A patch of greasy side chains with charged and polar neighbors asks two things of a binder: it must cover the nonpolar surface, and it must give the surrounding groups partners or leave them access to water. That is the problem on this BetI-type transcriptional repressor C-terminal domain-containing protein from Streptomycetaceae, where valine, leucine and phenylalanine lie among arginine, glutamine and asparagine.

The target sequence is: MNRGEAEGRTIAEMLRQALTELIPLDDARRAEFLVRLAFADQAAHNARLAGVQRETLVGIRSRVAQAIKNGTVCGEVAQGIDAADQVLGIVAFAEGLALHTHIDPDGTPKPAILAALDDHLGRVLTGTCRRAQLGWRPARPHPGTHSTPLPRWTAATL

The starting design, an 84-residue minibinder, is: DKEEELRALLAIVAAIVAALSQYDDKLADKVEKFIKDDNIPKYLLDLLDFLIKYMEEEGDEAFEYFKEVAEFLKKEAEKIKEEE

The two are predicted to dock like this:
């Protein structure tokens, strides 16, 4: 009940919430996605903008990687899972869902998108977080994550 | 080369205008005066100033993302012009 924050968001639930912000499932997110597409189009042949796009993607991957590492520590992720491989798959899958929902929203209704994301995350986050059973909160992002200011629109969704 | 950089930023600004037009169908008319001529460097900063002010005055949380992108683009445009 309570604040929700004291108890009970699993790593999977945190990732789901964060990654859903990248997927255009409502009008506000659809409008934002169009600007991201325009940025990507210009970045394809503009080195200054390509650098910004790369930094954004690296930042997203770093945050997902930290969540996977926290899951390994707490037991939600099995030992022996390669975090780098899983990060690549998770982020690419979410980006693919975003593109499919943009292109064919009627063919990719919100419940189906969320179910696909949950299924994908469930293959990585298979265990039970011991810290969630004790009221543990996810670890914070790396303290040194700011050295070059990223536009909030590229980093804020995670 | 400098003009190409500013045109790239303007293309992104055009996407912002298109996105904002979903909330205000008269926005394109309001910005028309900034994009009449071929002098893109002159327009870009004036247009960005207008859009940022417009979004601040509307105060809608839905515009927060677009305002941040516009502020980023304004800083980049200023850098490009000063490096001449």

Every structure and outcome here is a prediction model's view of the interface, not a laboratory measurement.

The binder's first and fourth helices face the target, meeting its nonpolar Val35 and Phe39 and placing glutamates beside its Arg48 and Arg152. Each mutant is made from the best design so far, called the parent, and compared with it.

## Mutant 1: position 9

Applied to the parent, the swap of leucine 9 to methionine disfavors predicted binding. The binder's Leu9, in the first helix, only grazes the target's Leu49, and methionine finds no lasting contact, although binder Ala8 now meets target Gln42. The more flexible chain may settle less readily than branched leucine. Leu9 stays.

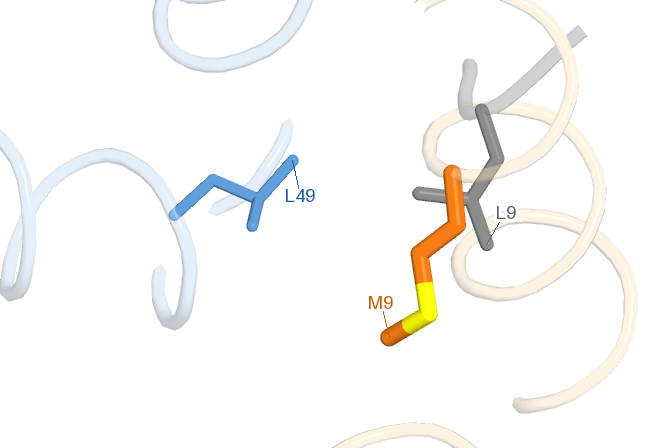
Leucine 9 to methionine near target Leu49, with the old side chain gray, the new one orange and the target blue. Throughout, dashed lines are the polar contacts of just the one model drawn; some don't hold up in repeat predictions, and the text doesn't count them.

## Mutant 2: position 66

Given phenylalanine 66 to valine, the model expects essentially unaltered binding. In the binder's fourth helix, Phe66 lies against the target's Ala31, Glu32 and Val35, and the smaller valine lets go of Ala31. The salt bridge from binder Glu68 to target Arg152 also disappears. New contacts may compensate, as binder Ala19 reaches target Ala31 and binder Tyr23 reaches target Asp27. The parent keeps Phe66.

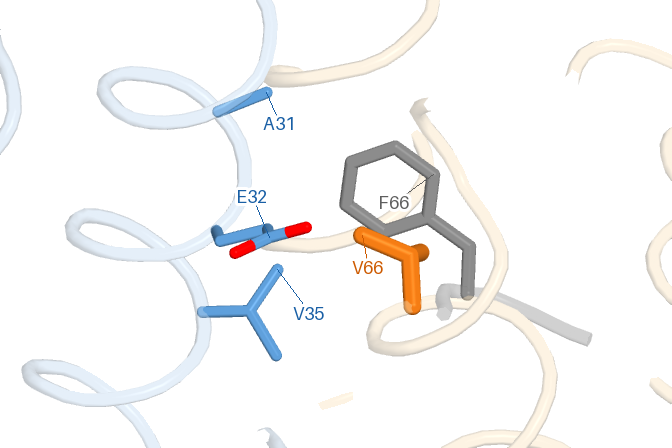
Phenylalanine 66 to valine beside target Ala31, Glu32 and Val35.

## Mutant 3: positions 5, 8, 11 and 12

The calculations indicate that glutamate 5 to tryptophan, alanine 8 to threonine, alanine 11 to glutamine and isoleucine 12 to tyrosine together strongly disfavor complex formation. In the parent's first helix, Glu5 hydrogen-bonds to target Asn46 and pairs with target Arg48. The other three sit by target Gln42, with Ile12 also touching target Phe39.

The mutant cannot be placed reliably. Losing a charge while enlarging four side chains plausibly spoils a close fit, but no single swap can be blamed, and none is kept.

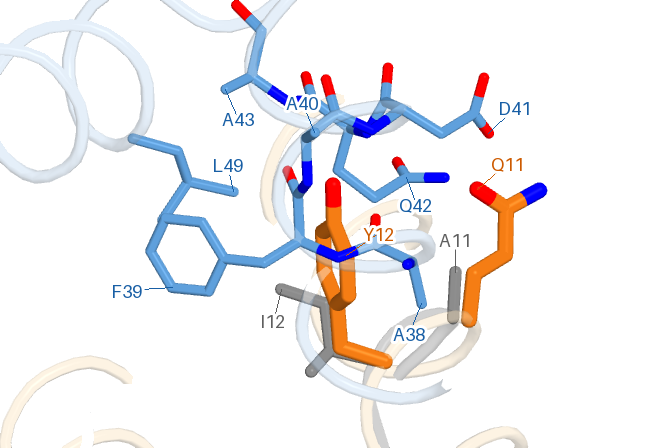
Isoleucine 12 to tyrosine and alanine 11 to glutamine, overlaid on the parent's pose near target Phe39 and Gln42.

## Mutant 4: positions 19, 66, 68 and 76

Against the target, the mutant with alanine 19 to isoleucine, phenylalanine 66 to isoleucine, glutamate 68 to aspartate and glutamate 76 to lysine is predicted to perform worse than the parent. The binder's Ala19 and Phe66 originally lie near target Ala31 and Val35, while its Glu68 and Glu76 pair with target Arg152 and Arg48, respectively. The new arrangement is uncertain, so repulsion between the lysine and Arg48 is only one possible cause. The parent stands.

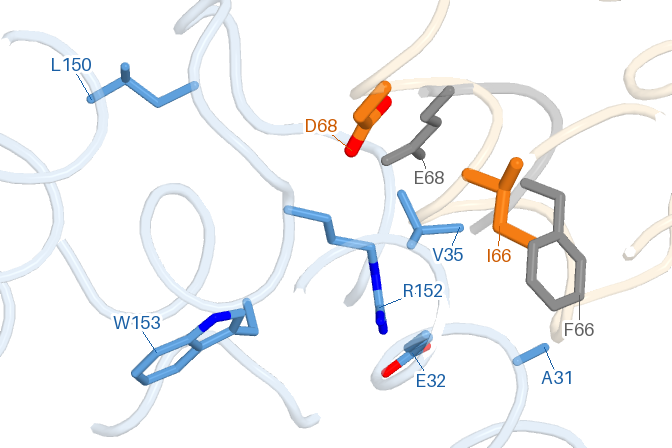
Phenylalanine 66 to isoleucine and glutamate 68 to aspartate, with target Glu32, Val35 and Arg152.

## Mutant 5: position 15

For alanine 15 to phenylalanine, the predicted change in binding is an increase. The binder's Ala15, in the first helix, touches only target Val35, whereas the ring also spreads over Leu34 and Ala38. Binder Ala8 gains contact with target Gln42, and binder Glu5 loses its hydrogen bond to target Asn46. Covering more nonpolar surface probably outweighs that loss in this background. This mutant becomes the parent.

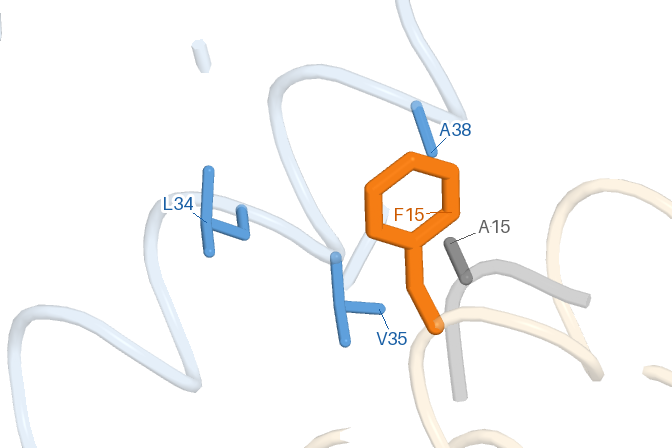
Alanine 15 to phenylalanine beside target Leu34, Val35 and Ala38.

## Mutant 6: position 72

The phenylalanine 72 to tyrosine mutant shows poorer predicted binding. Either ring, projecting from the fourth helix, rests against target Phe39 and Val52, but in the mutant the binder's Phe15 slips away from target Val35. Tyrosine's hydroxyl may be costly to take out of water here, or may nudge the binder aside. Phe72 stays.

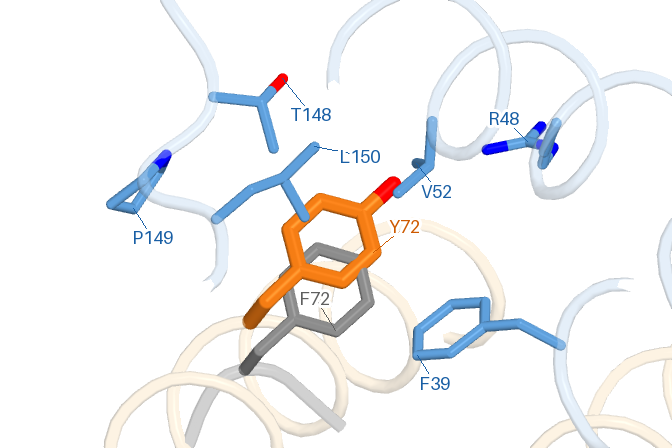
Phenylalanine 72 to tyrosine near target Phe39, Arg48 and Val52.

## Mutant 7: positions 9, 11, 15 and 68

Applied together, leucine 9 to aspartate, alanine 11 to arginine, phenylalanine 15 to tyrosine and glutamate 68 to aspartate heavily disfavor modelled binding. The parent's Leu9 meets target Leu49, its Ala11 meets Gln42, its Phe15 covers the patch around Val35, and its Glu68 pairs with Arg152. No dependable geometry emerges for the mutant. Adding charged and polar groups to the first helix's nonpolar face is a likely problem, and all four swaps are dropped.

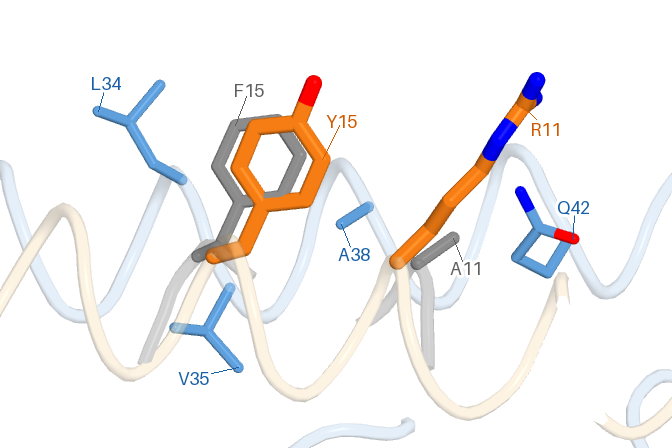
Phenylalanine 15 to tyrosine and alanine 11 to arginine, overlaid on the parent's pose near target Leu34, Val35, Ala38 and Gln42.

## Mutant 8: position 64

Given glutamate 64 to alanine, the model expects about the same binding. Both side chains merely brush target Arg152 from the fourth helix, which suggests that this acid contributes little in the current parent. Glu64 is retained.

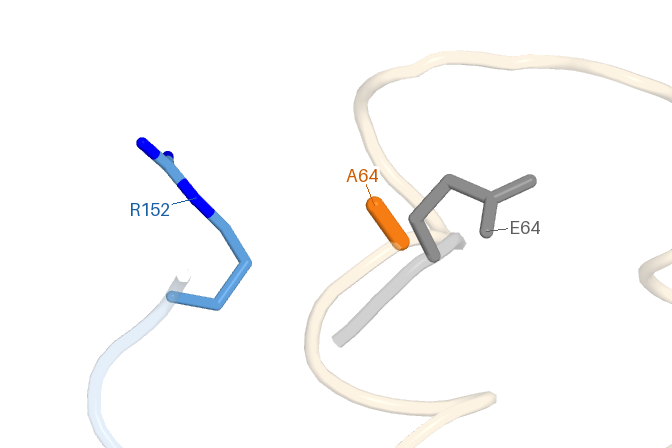
Glutamate 64 to alanine near target Arg152.

## Mutant 9: position 11

The calculations indicate that alanine 11 to histidine is roughly neutral toward complex formation. Histidine leans on target Gln42 just as alanine does, and binder Tyr65 picks up target Trp153. There seems to be room for a larger side chain here without a clear reward, so Ala11 stays.

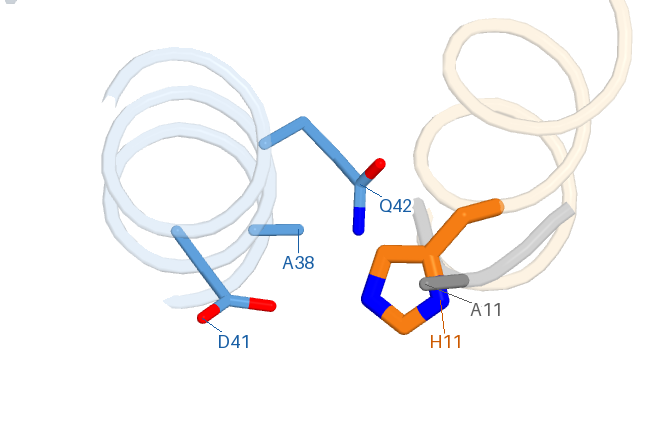
Alanine 11 to histidine beside target Ala38, Asp41 and Gln42.

## Mutant 10: positions 8, 15, 68 and 80

The mutant with alanine 8 to valine, phenylalanine 15 to isoleucine, glutamate 68 to methionine and isoleucine 80 to valine is predicted to perform far worse than the parent. Binder positions 8 and 15 keep their partners. Met68 exchanges the salt bridge to target Arg152 for contact with target Ala156 and Leu158, and binder Val69 also reaches Leu158. Position 80 loses its faint touch on target Arg48, and binder Ala11 leaves target Gln42.

The new nonpolar contacts may be a poor trade for the charge pair, though the swaps cannot be separated. None is kept.

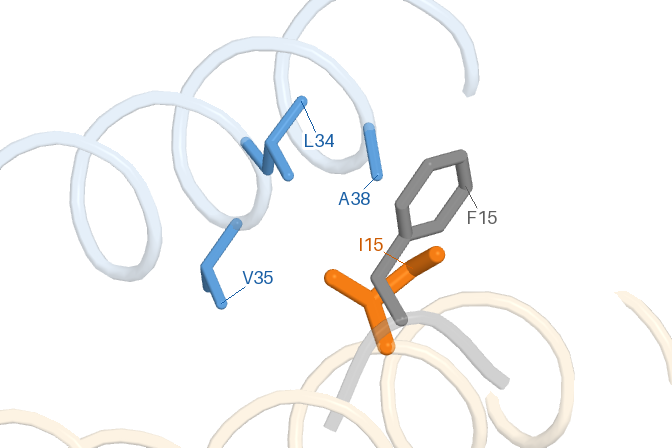
Phenylalanine 15 to isoleucine beside target Leu34, Val35 and Ala38.

## Mutant 11: positions 22, 65, 66 and 76

For glutamine 22 to isoleucine, tyrosine 65 to lysine, phenylalanine 66 to tryptophan and glutamate 76 to tyrosine, the computed change in binding is a large decrease. The parent's Gln22 hardly reaches the target, but its Tyr65 and Phe66 both cover target Glu32 and Val35, and its Glu76 pairs with Arg48. The model cannot settle on a placement for the mutant. Changing both rings while removing an acid probably disrupts the fourth helix's fit, and the parent stands.

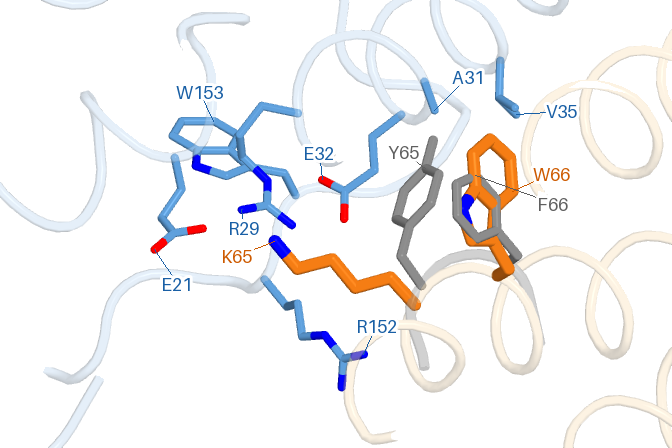
Phenylalanine 66 to tryptophan and tyrosine 65 to lysine, overlaid on the parent's pose near target Ala31, Glu32, Val35 and Trp153.

## Mutant 12: position 76

The glutamate 76 to lysine mutant shows far poorer predicted binding. The binder's Glu76 forms a salt bridge with target Arg48, and reversing this charge alone leaves no trustworthy pose. Repulsion between lysine and arginine is the natural inference, and it may also contribute in mutant 4. Glu76 stays.

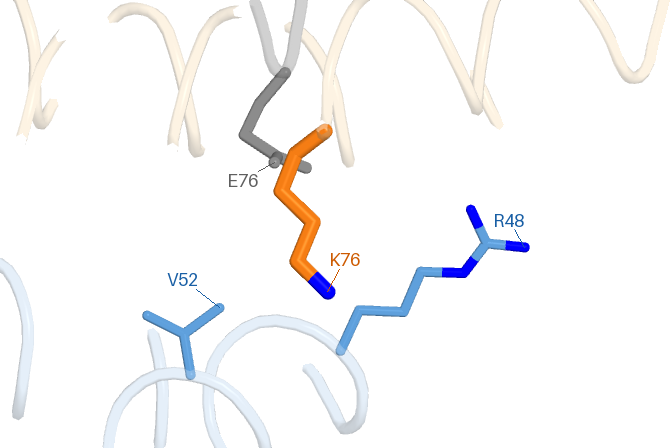
Glutamate 76 to lysine near target Arg48 and Val52.

## Mutant 13: position 5

Applied to the parent, glutamate 5 to aspartate favors predicted binding. Near the start of the first helix, Glu5 offers only a salt bridge to target Arg48. Aspartate keeps it, nestles against that arginine and restores the hydrogen bond to target Asn46. Being one carbon shorter, it seems to hold the same charge where both partners can use it. The new parent carries Asp5 and Phe15.

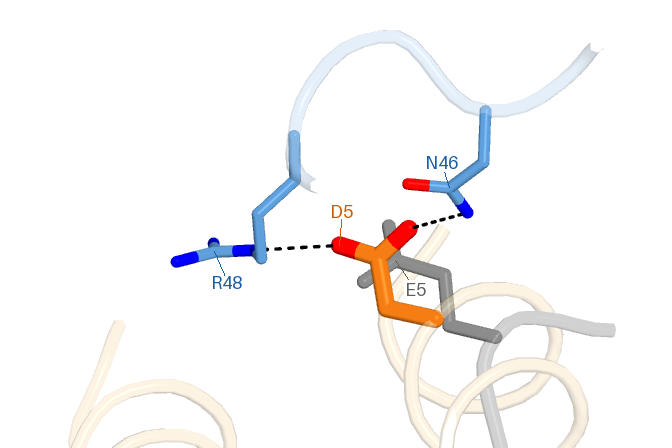
Glutamate 5 to aspartate beside target Asn46 and Arg48.

## Mutant 14: positions 12, 16, 64 and 68

Given isoleucine 12 to serine, isoleucine 16 to tryptophan, glutamate 64 to leucine and glutamate 68 to aspartate, the model expects greatly diminished binding. In this parent, Ile12 sits against target Phe39 and Gln42, Ile16 sits against target Val35, and both glutamates pair with target Arg152. The mutant's position is unresolved. Serine could leave a hollow while tryptophan crowds the next helical turn, but that is conjecture. The swaps are discarded.

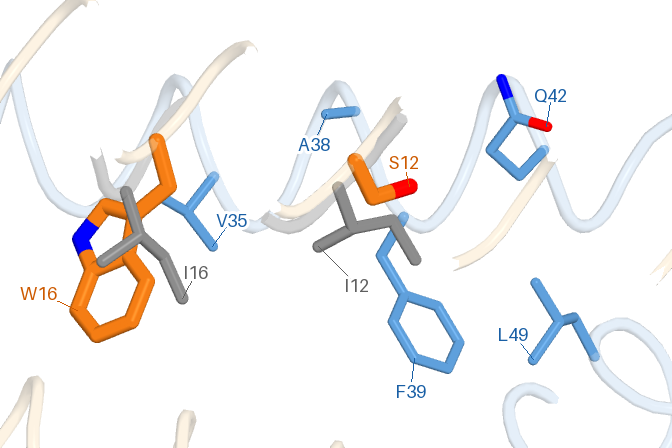
Isoleucine 12 to serine and isoleucine 16 to tryptophan, overlaid on the parent's pose near target Val35, Phe39 and Gln42.

## Mutant 15: positions 15, 18, 27 and 68

The calculations indicate that phenylalanine 15 to alanine, alanine 18 to glutamate, leucine 27 to methionine and glutamate 68 to aspartate together favor complex formation. Back at alanine, position 15 keeps target Val35 but gives up Leu34 and Ala38. Asp68 preserves the salt bridge to target Arg152 without glutamate's close fit against Arg152 and Trp153. Binder position 18, in the first helix, and position 27, in the second, have no lasting target contact before or after, while binder Ala8 gains target Asn46.

These contacts do not explain the improvement, and no single swap can take the credit. All four are carried forward.

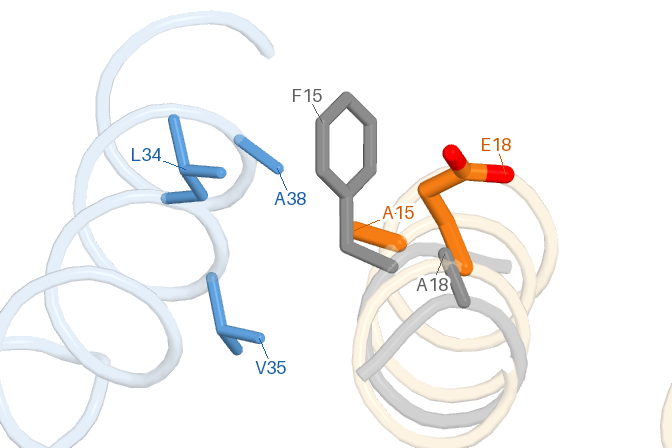
Phenylalanine 15 to alanine and alanine 18 to glutamate, with target Leu34, Val35 and Ala38.

## What this target wants

Mutant 15 is the best design overall, with a confidently modelled interface and far better predicted binding than the start. It differs from the start by Asp5, Glu18, Met27 and Asp68.

Its sequence is: DKEEDLRALLAIVAAIVEALSQYDDKMADKVEKFIKDDNIPKYLLDLLDFLIKYMEEEGDEAFEYFKDVAEFLKKEAEKIKEEE

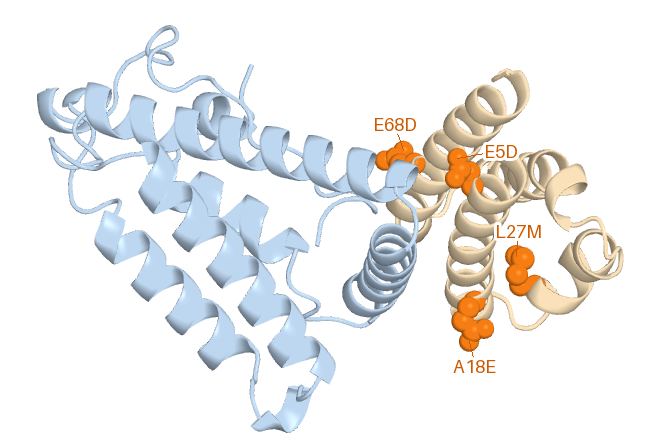
The whole final complex, with the target pale blue, the binder pale orange and the side chains that differ from the start as orange spheres.

The predictions favor a nonpolar center. The binder's Ile12 and Phe72 cover target Phe39, its Leu9 meets Leu49, and its Ala15, Ile16, Tyr65 and Phe66 gather around Val35. Position 15 has some latitude, since phenylalanine helps as a single swap but the best design has alanine. Valine at 66, histidine at 11 and alanine at 64 are each tolerated.

Around that center, the predictions favor acids facing the target's arginines: aspartate at binder position 5 for Arg48 and nearby Asn46, glutamate at 83 for Arg48, and either acid at 68 for Arg152. Binder Glu76 is worth keeping too, although its salt bridge is not among the final contacts.

In the binder, the predictions argue against lysine at 76, tyrosine at 72 and methionine at 9. Less specifically, they warn against loading the contact faces of these two helices with several bulky or polar replacements at once.